Nanobody variants against a lysozyme inhibitor

Our target is the membrane-bound lysozyme inhibitor of c-type lysozyme from Alphaproteobacteria.

The target sequence: MRKAGILAIFGALMPLSAAGDVASASARAQQRDFDASMVVRCAQNPGETLVPCEASVARVPPTAAVVVRFPSGFARTLTFSAGDFLRGNATMSGVGRDTDWRLEGGTYHVRVDDQRFEIPEALVTGD

The starting nanobody, numbered sequentially rather than by an antibody scheme: QVQLQESGGGLVQAGGSLRLSCAASGNTSGINSRGWYRQAPGKEREFVAAIRRDGKTYYADSVKGRFTISRDNAKNTVYLQMNSLKPEDTAVYYCASGGLKYWGQGTQVTVSS

Every structure and binding effect here is computed, not measured.

We begin in the binder's CDR1 loop. Think of Gly30Lys as a predicted upgrade to binding. Glycine has no steady contact, whereas lysine forms a salt bridge with the target's Asp100. The pose shifts too: binder Asn32 takes over from its neighbor Ser33 in hydrogen bonding to target Asp84, and binder Leu100 settles against target Ser81. The new charge pairing plausibly helps, though so may the rearrangement. This variant becomes our baseline.

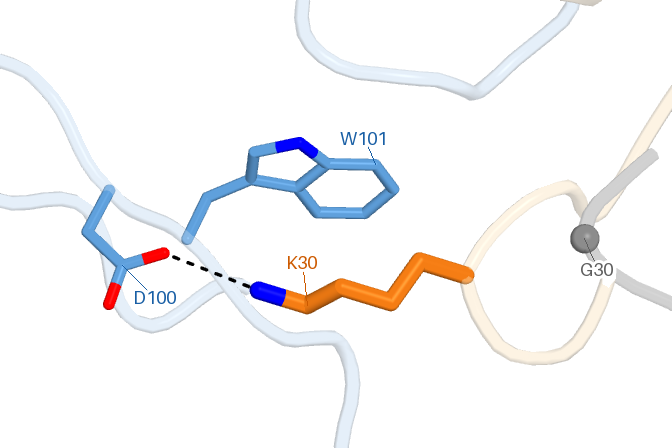
Gly30Lys beside target Asp100 and Trp101, with the old side chain gray, the new one orange and the target's residues blue. Throughout, dashed lines are the polar contacts of just the one model drawn; the discussion ignores those that don't recur across predictions.

Introducing Lys56Arg into CDR2 leaves predicted affinity about the same. Both side chains form a salt bridge with the target's Asp127, so either positive group seems to serve. We keep lysine.

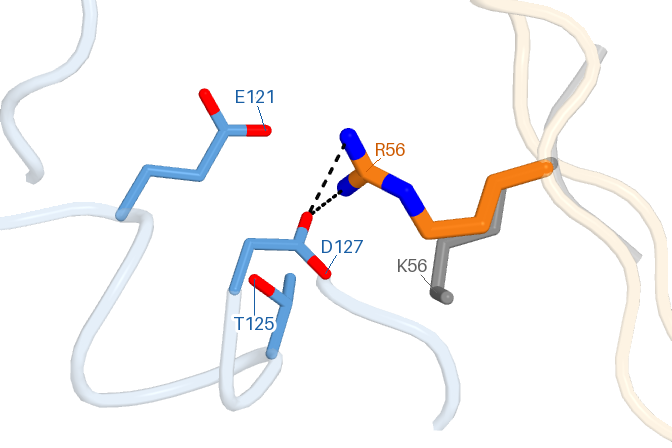
Lys56Arg with target Glu121, Thr125 and Asp127.

Set Asn32Asp, in CDR1, against the baseline, and its modelled binding is far inferior. Asparagine hydrogen bonds to the target's Asp84 through both backbone and side chain. Aspartate has nearly the same shape, but trades a hydrogen-bond donor for a negative charge beside another negative charge. Repulsion is a likely reason why no reliable pose emerges.

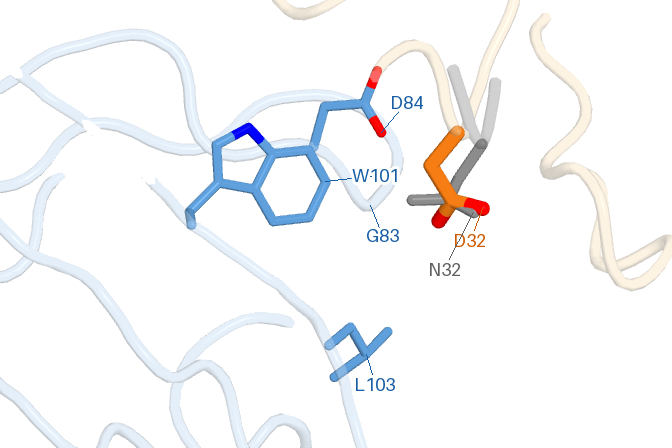
Asn32Asp with target Gly83, Asp84 and Trp101.

The binder bearing Gly99Arg, in CDR3, is predicted to underperform the baseline. Glycine makes a backbone-to-backbone hydrogen bond with the target's Ser81. Arginine instead lies against target Asp84 and Leu86 and bonds to the backbone of Phe85 and Leu86. That sounds productive, but the Ser81 bond goes, as do binder Asn32's backbone bond and binder Leu100's contact with Ser81. A side chain here may disturb the loop's close approach.

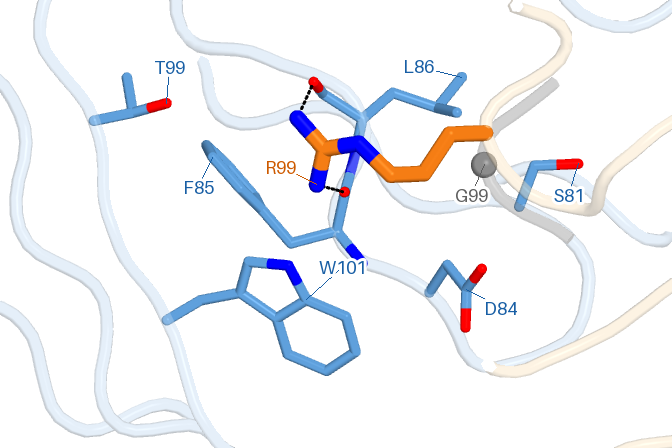
Gly99Arg with target Ser81, Asp84, Phe85 and Leu86.

Next door, the computed effect of Leu100Phe on binding is detrimental. Leucine rests on the target's Ser81 and Leu86. Phenylalanine keeps Leu86 but leaves Ser81 for Ala19 and Val22, and the pose moves, costing binder Asn32 its backbone bond to target Asp84. The ring finds hydrophobic partners, apparently at the expense of the fit elsewhere.

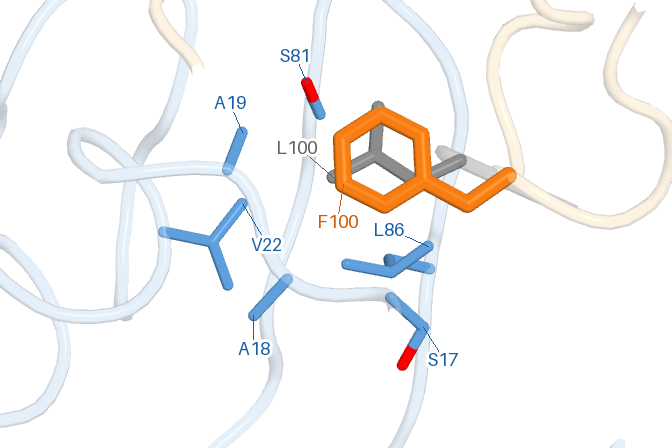
Leu100Phe with target Ala19, Val22, Ser81 and Leu86.

The Gly99Pro variant loses affinity in the prediction. Proline touches the target's Leu86, but the backbone bond to target Ser81 disappears and the binder shifts. Proline has no backbone NH and little freedom to twist, so it may be unable to hold the loop as glycine does.

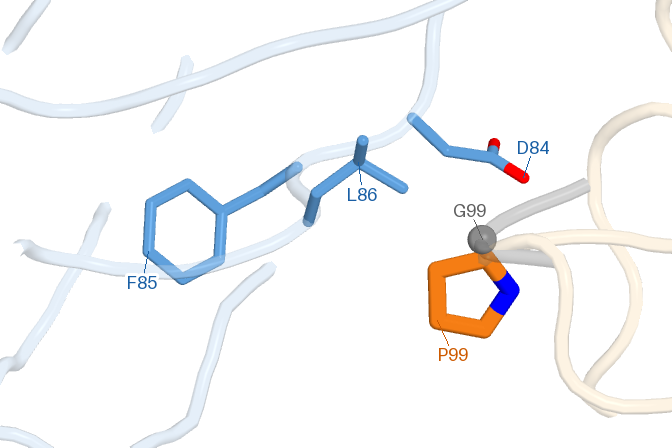
Gly99Pro with target Asp84, Phe85 and Leu86, the old binder laid onto the new pose.

Over in CDR2, think of Tyr58Asn as a large predicted downgrade. Tyrosine covers the target's Pro62 and Ala82, and with asparagine the complex cannot be placed with confidence. A short polar side chain presumably cannot replace a broad ring over these nonpolar residues.

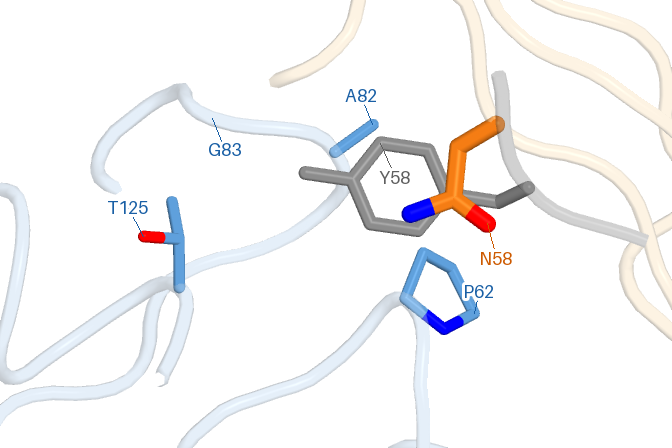
Tyr58Asn with target Pro62, Ala82 and Gly83.

Introducing Tyr58Phe decreases the predicted affinity. The ring still sits on the target's Pro62 and Ala82, and only the hydroxyl is missing. Elsewhere, binder Asn32 loses its backbone bond to target Asp84, and binder Ser33 switches its hydrogen bond from the Ala82 backbone to Asp84. The ring's own contacts don't explain the decline.

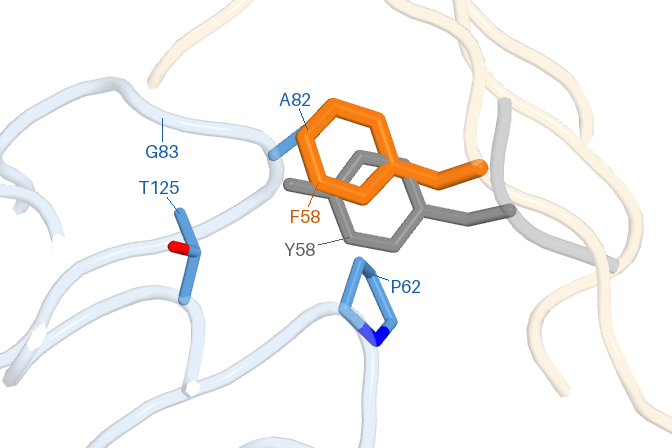
Tyr58Phe with target Pro62, Ala82 and Gly83.

Back in CDR1, we compare Asn32Tyr with the baseline and find its computed binding inferior. Tyrosine leans on the target's Trp101 but gives up asparagine's hydrogen bonds to target Asp84. Although binder Ser33 picks up a bond to Asp84, the aromatic contact seems a poor exchange.

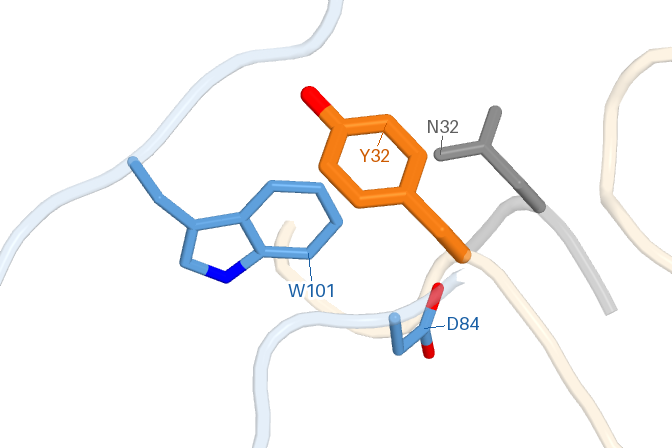
Asn32Tyr with target Asp84 and Trp101.

The binder bearing Gly98Trp, in CDR3, is expected to fall far short of the baseline. Glycine only grazes the target's Ser81 and Asp84, and tryptophan yields no dependable pose. Its fused rings may not fit this space, though without a pose that remains a guess.

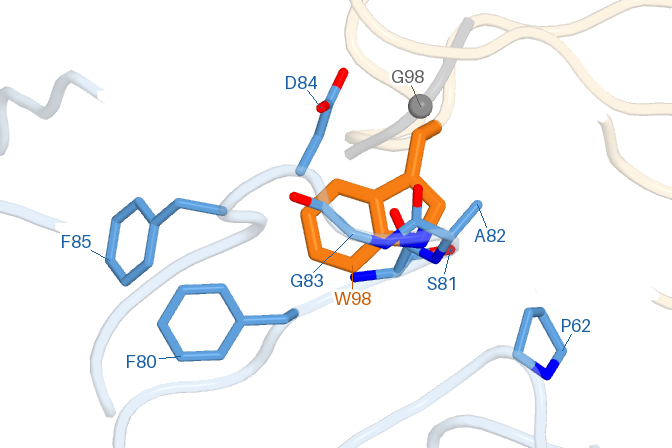
Gly98Trp laid onto the earlier design's pose, with target Ser81, Ala82, Gly83 and Asp84.

The modelled effect of Gly99Leu is strongly detrimental. Where glycine bonds to the backbone of target Ser81, leucine leaves us without a trustworthy complex. Arginine, proline and leucine differ widely, yet all fare worse, which suggests that this position needs glycine's small size or flexibility.

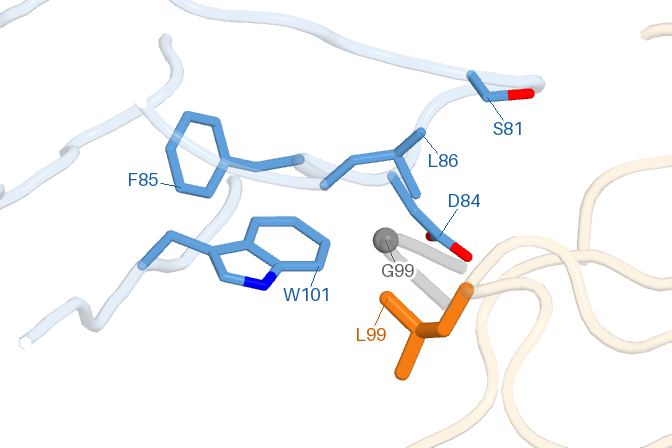
Gly99Leu with target Ser81, Asp84 and Leu86.

The Ser33Ile variant, in CDR1, loses a great deal of predicted affinity. Serine nestles against the target's Ala82 and hydrogen bonds to its backbone. Isoleucine is bulkier and has no hydroxyl, and either difference could explain why no convincing pose is found.

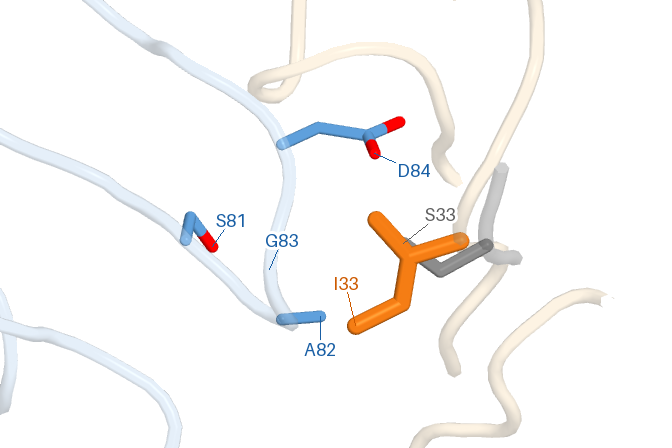
Ser33Ile laid onto the earlier design's pose, with target Ala82, Gly83 and Asp84.

Think of Asn32Thr as a downgrade in computed binding. Threonine still hydrogen bonds to the target's Asp84, but the backbone bond is gone, the pose shifts, and binder Leu100 leaves target Ser81. Of the residues tried here, asparagine appears to have the best combination of reach and neutral polarity.

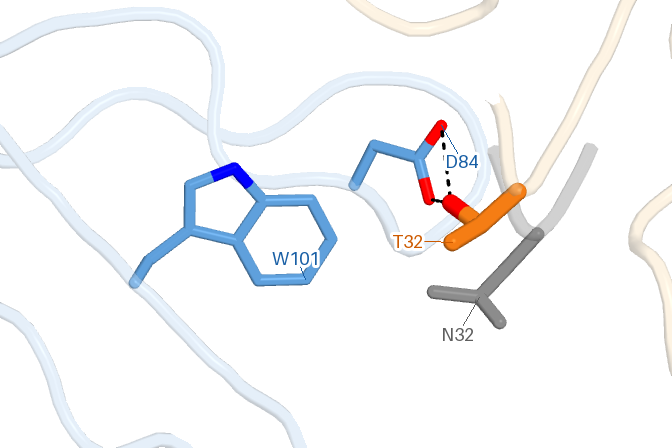
Asn32Thr with target Asp84 and Trp101.

Introducing Ile31Val into CDR1 leaves modelled affinity essentially unchanged. Both residues merely brush the target's Asp84, so trimming a carbon probably removes little that matters. Isoleucine stays.

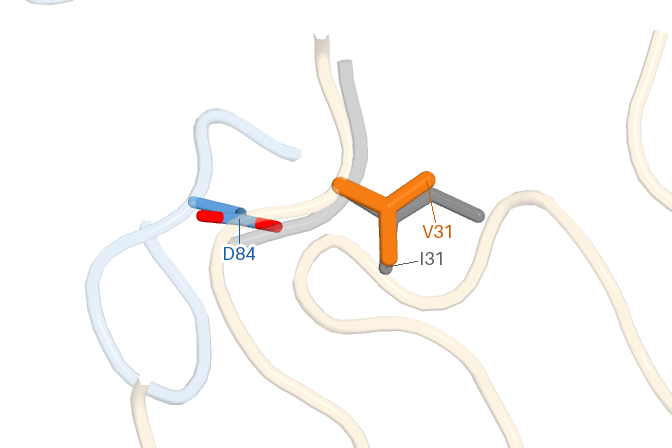
Ile31Val with target Asp84.

Set against the baseline, Arg52Asn in CDR2 is far inferior in predicted binding. Arginine forms a salt bridge with the target's Glu121, while the short, neutral asparagine only skims target Ala82. Binder Asn32's backbone bond and binder Leu100's contact with target Ser81 also go. The salt bridge looks like an anchor for the wider interface.

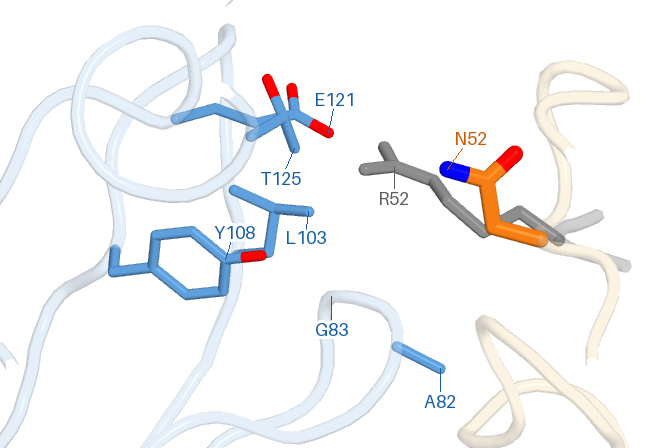
Arg52Asn with target Ala82, Tyr108 and Glu121.

The binder bearing Ser33Thr underperforms the baseline in the calculation. Threonine keeps serine's packing and hydrogen bond at the target's Ala82, and adds a bond to target Asp84. But the pose shifts, and binder Asn32 loses its backbone bond to Asp84. Taken with isoleucine, this hints that a branched side chain is awkward here, even with a hydroxyl.

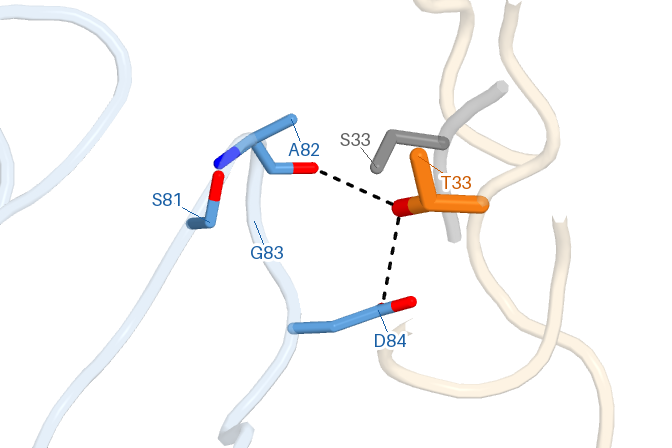
Ser33Thr with target Ser81, Ala82 and Asp84.

In CDR3, the predicted effect of Gly98Phe is favorable. Where glycine hardly made contact, phenylalanine lies across the target's Ser81, Ala82 and Asp84. The pose adjusts, and binder Ser33 and the Gly99 backbone gain hydrogen bonds to Asp84. Binder Asn32's backbone bond and binder Leu100's contact with Ser81 are lost, as in several poorer variants, so neither is indispensable. A single ring seems to fill a space that could not take tryptophan. We carry this swap forward alongside Gly30Lys as the new baseline.

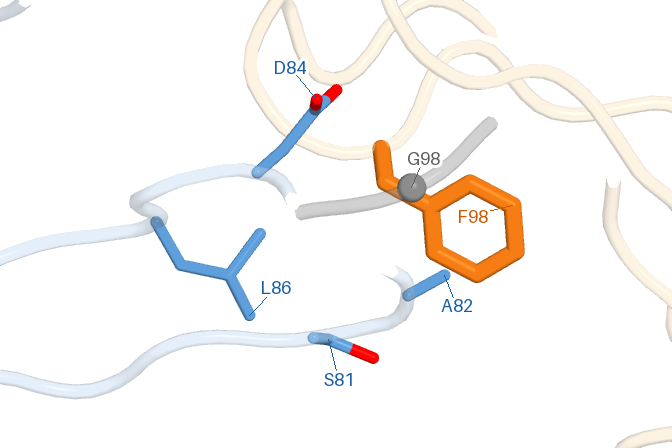
Gly98Phe with target Ser81, Ala82, Asp84 and Leu86.

The Tyr58Trp variant, in CDR2, gains predicted affinity. In the current baseline, tyrosine rests only on the target's Ala82, whereas tryptophan spans Pro62, Ala82 and Gly83. Binder Arg52 exchanges its packing on Gly83 for a hydrogen bond to target Tyr108, and binder Lys56 meets target Thr125. With asparagine and phenylalanine in mind, we can infer that this patch suits a broad aromatic surface. Tryptophan joins the baseline.

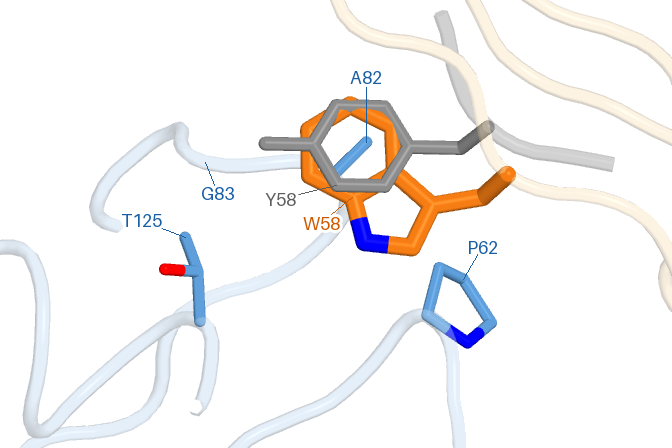
Tyr58Trp with target Pro62, Ala82, Gly83 and Thr125.

Think of Ala50Leu, also in CDR2, as a large downgrade in expected binding. Alanine only just reaches the target's Ala82, and leucine gives no credible pose. Light contact need not mean spare room: the larger side chain may crowd a spot already surrounded by other binder residues.

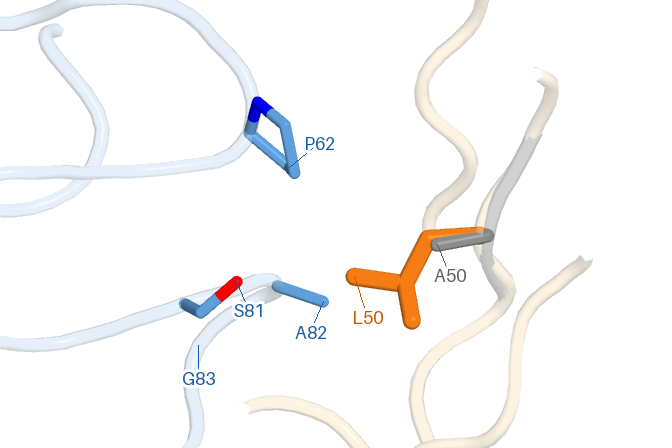
Ala50Leu laid onto the earlier design's pose, with target Pro62, Ala82 and Gly83.

The best design overall therefore combines Gly30Lys, Gly98Phe and Tyr58Trp. It is predicted to bind far better than the starting nanobody, with a confidently modelled interface.

Its sequence: QVQLQESGGGLVQAGGSLRLSCAASGNTSKINSRGWYRQAPGKEREFVAAIRRDGKTWYADSVKGRFTISRDNAKNTVYLQMNSLKPEDTAVYYCASFGLKYWGQGTQVTVSS

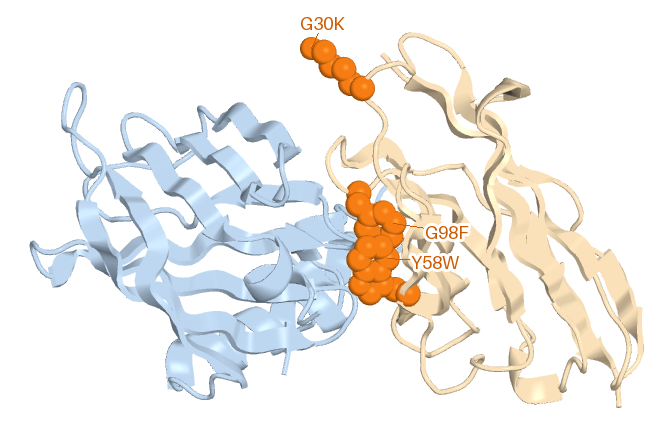
The final complex, with the target pale blue, the binder pale orange and the side chains that differ from the start as orange spheres.

So what does this target want? The predictions favor close coverage of its stretch from Ser81 to Asp84. On the binder, that means phenylalanine at 98 and tryptophan at 58 for packing, with Asn32, Ser33 and the backbone of Gly99 hydrogen bonding to Asp84. They favor arginine at 52 for target Glu121, and lysine or arginine at 56 for target Asp127. Lysine at 30 is favored when introduced, though its salt bridge is absent from the final interface. Binder framework residues Tyr37, Arg45 and Trp103 also cover the target's N-terminal segment, and Phe47 meets target Pro62, but no swap tests them.

The predictions argue against a negative charge at binder position 32, branching at 33, extra bulk at 50, short neutral replacements at 52 or 58, and giving up Gly99. Rings have to be matched to the site: tryptophan is favored at 58 but not at 98, and phenylalanine at 98 but not at 58 or 100.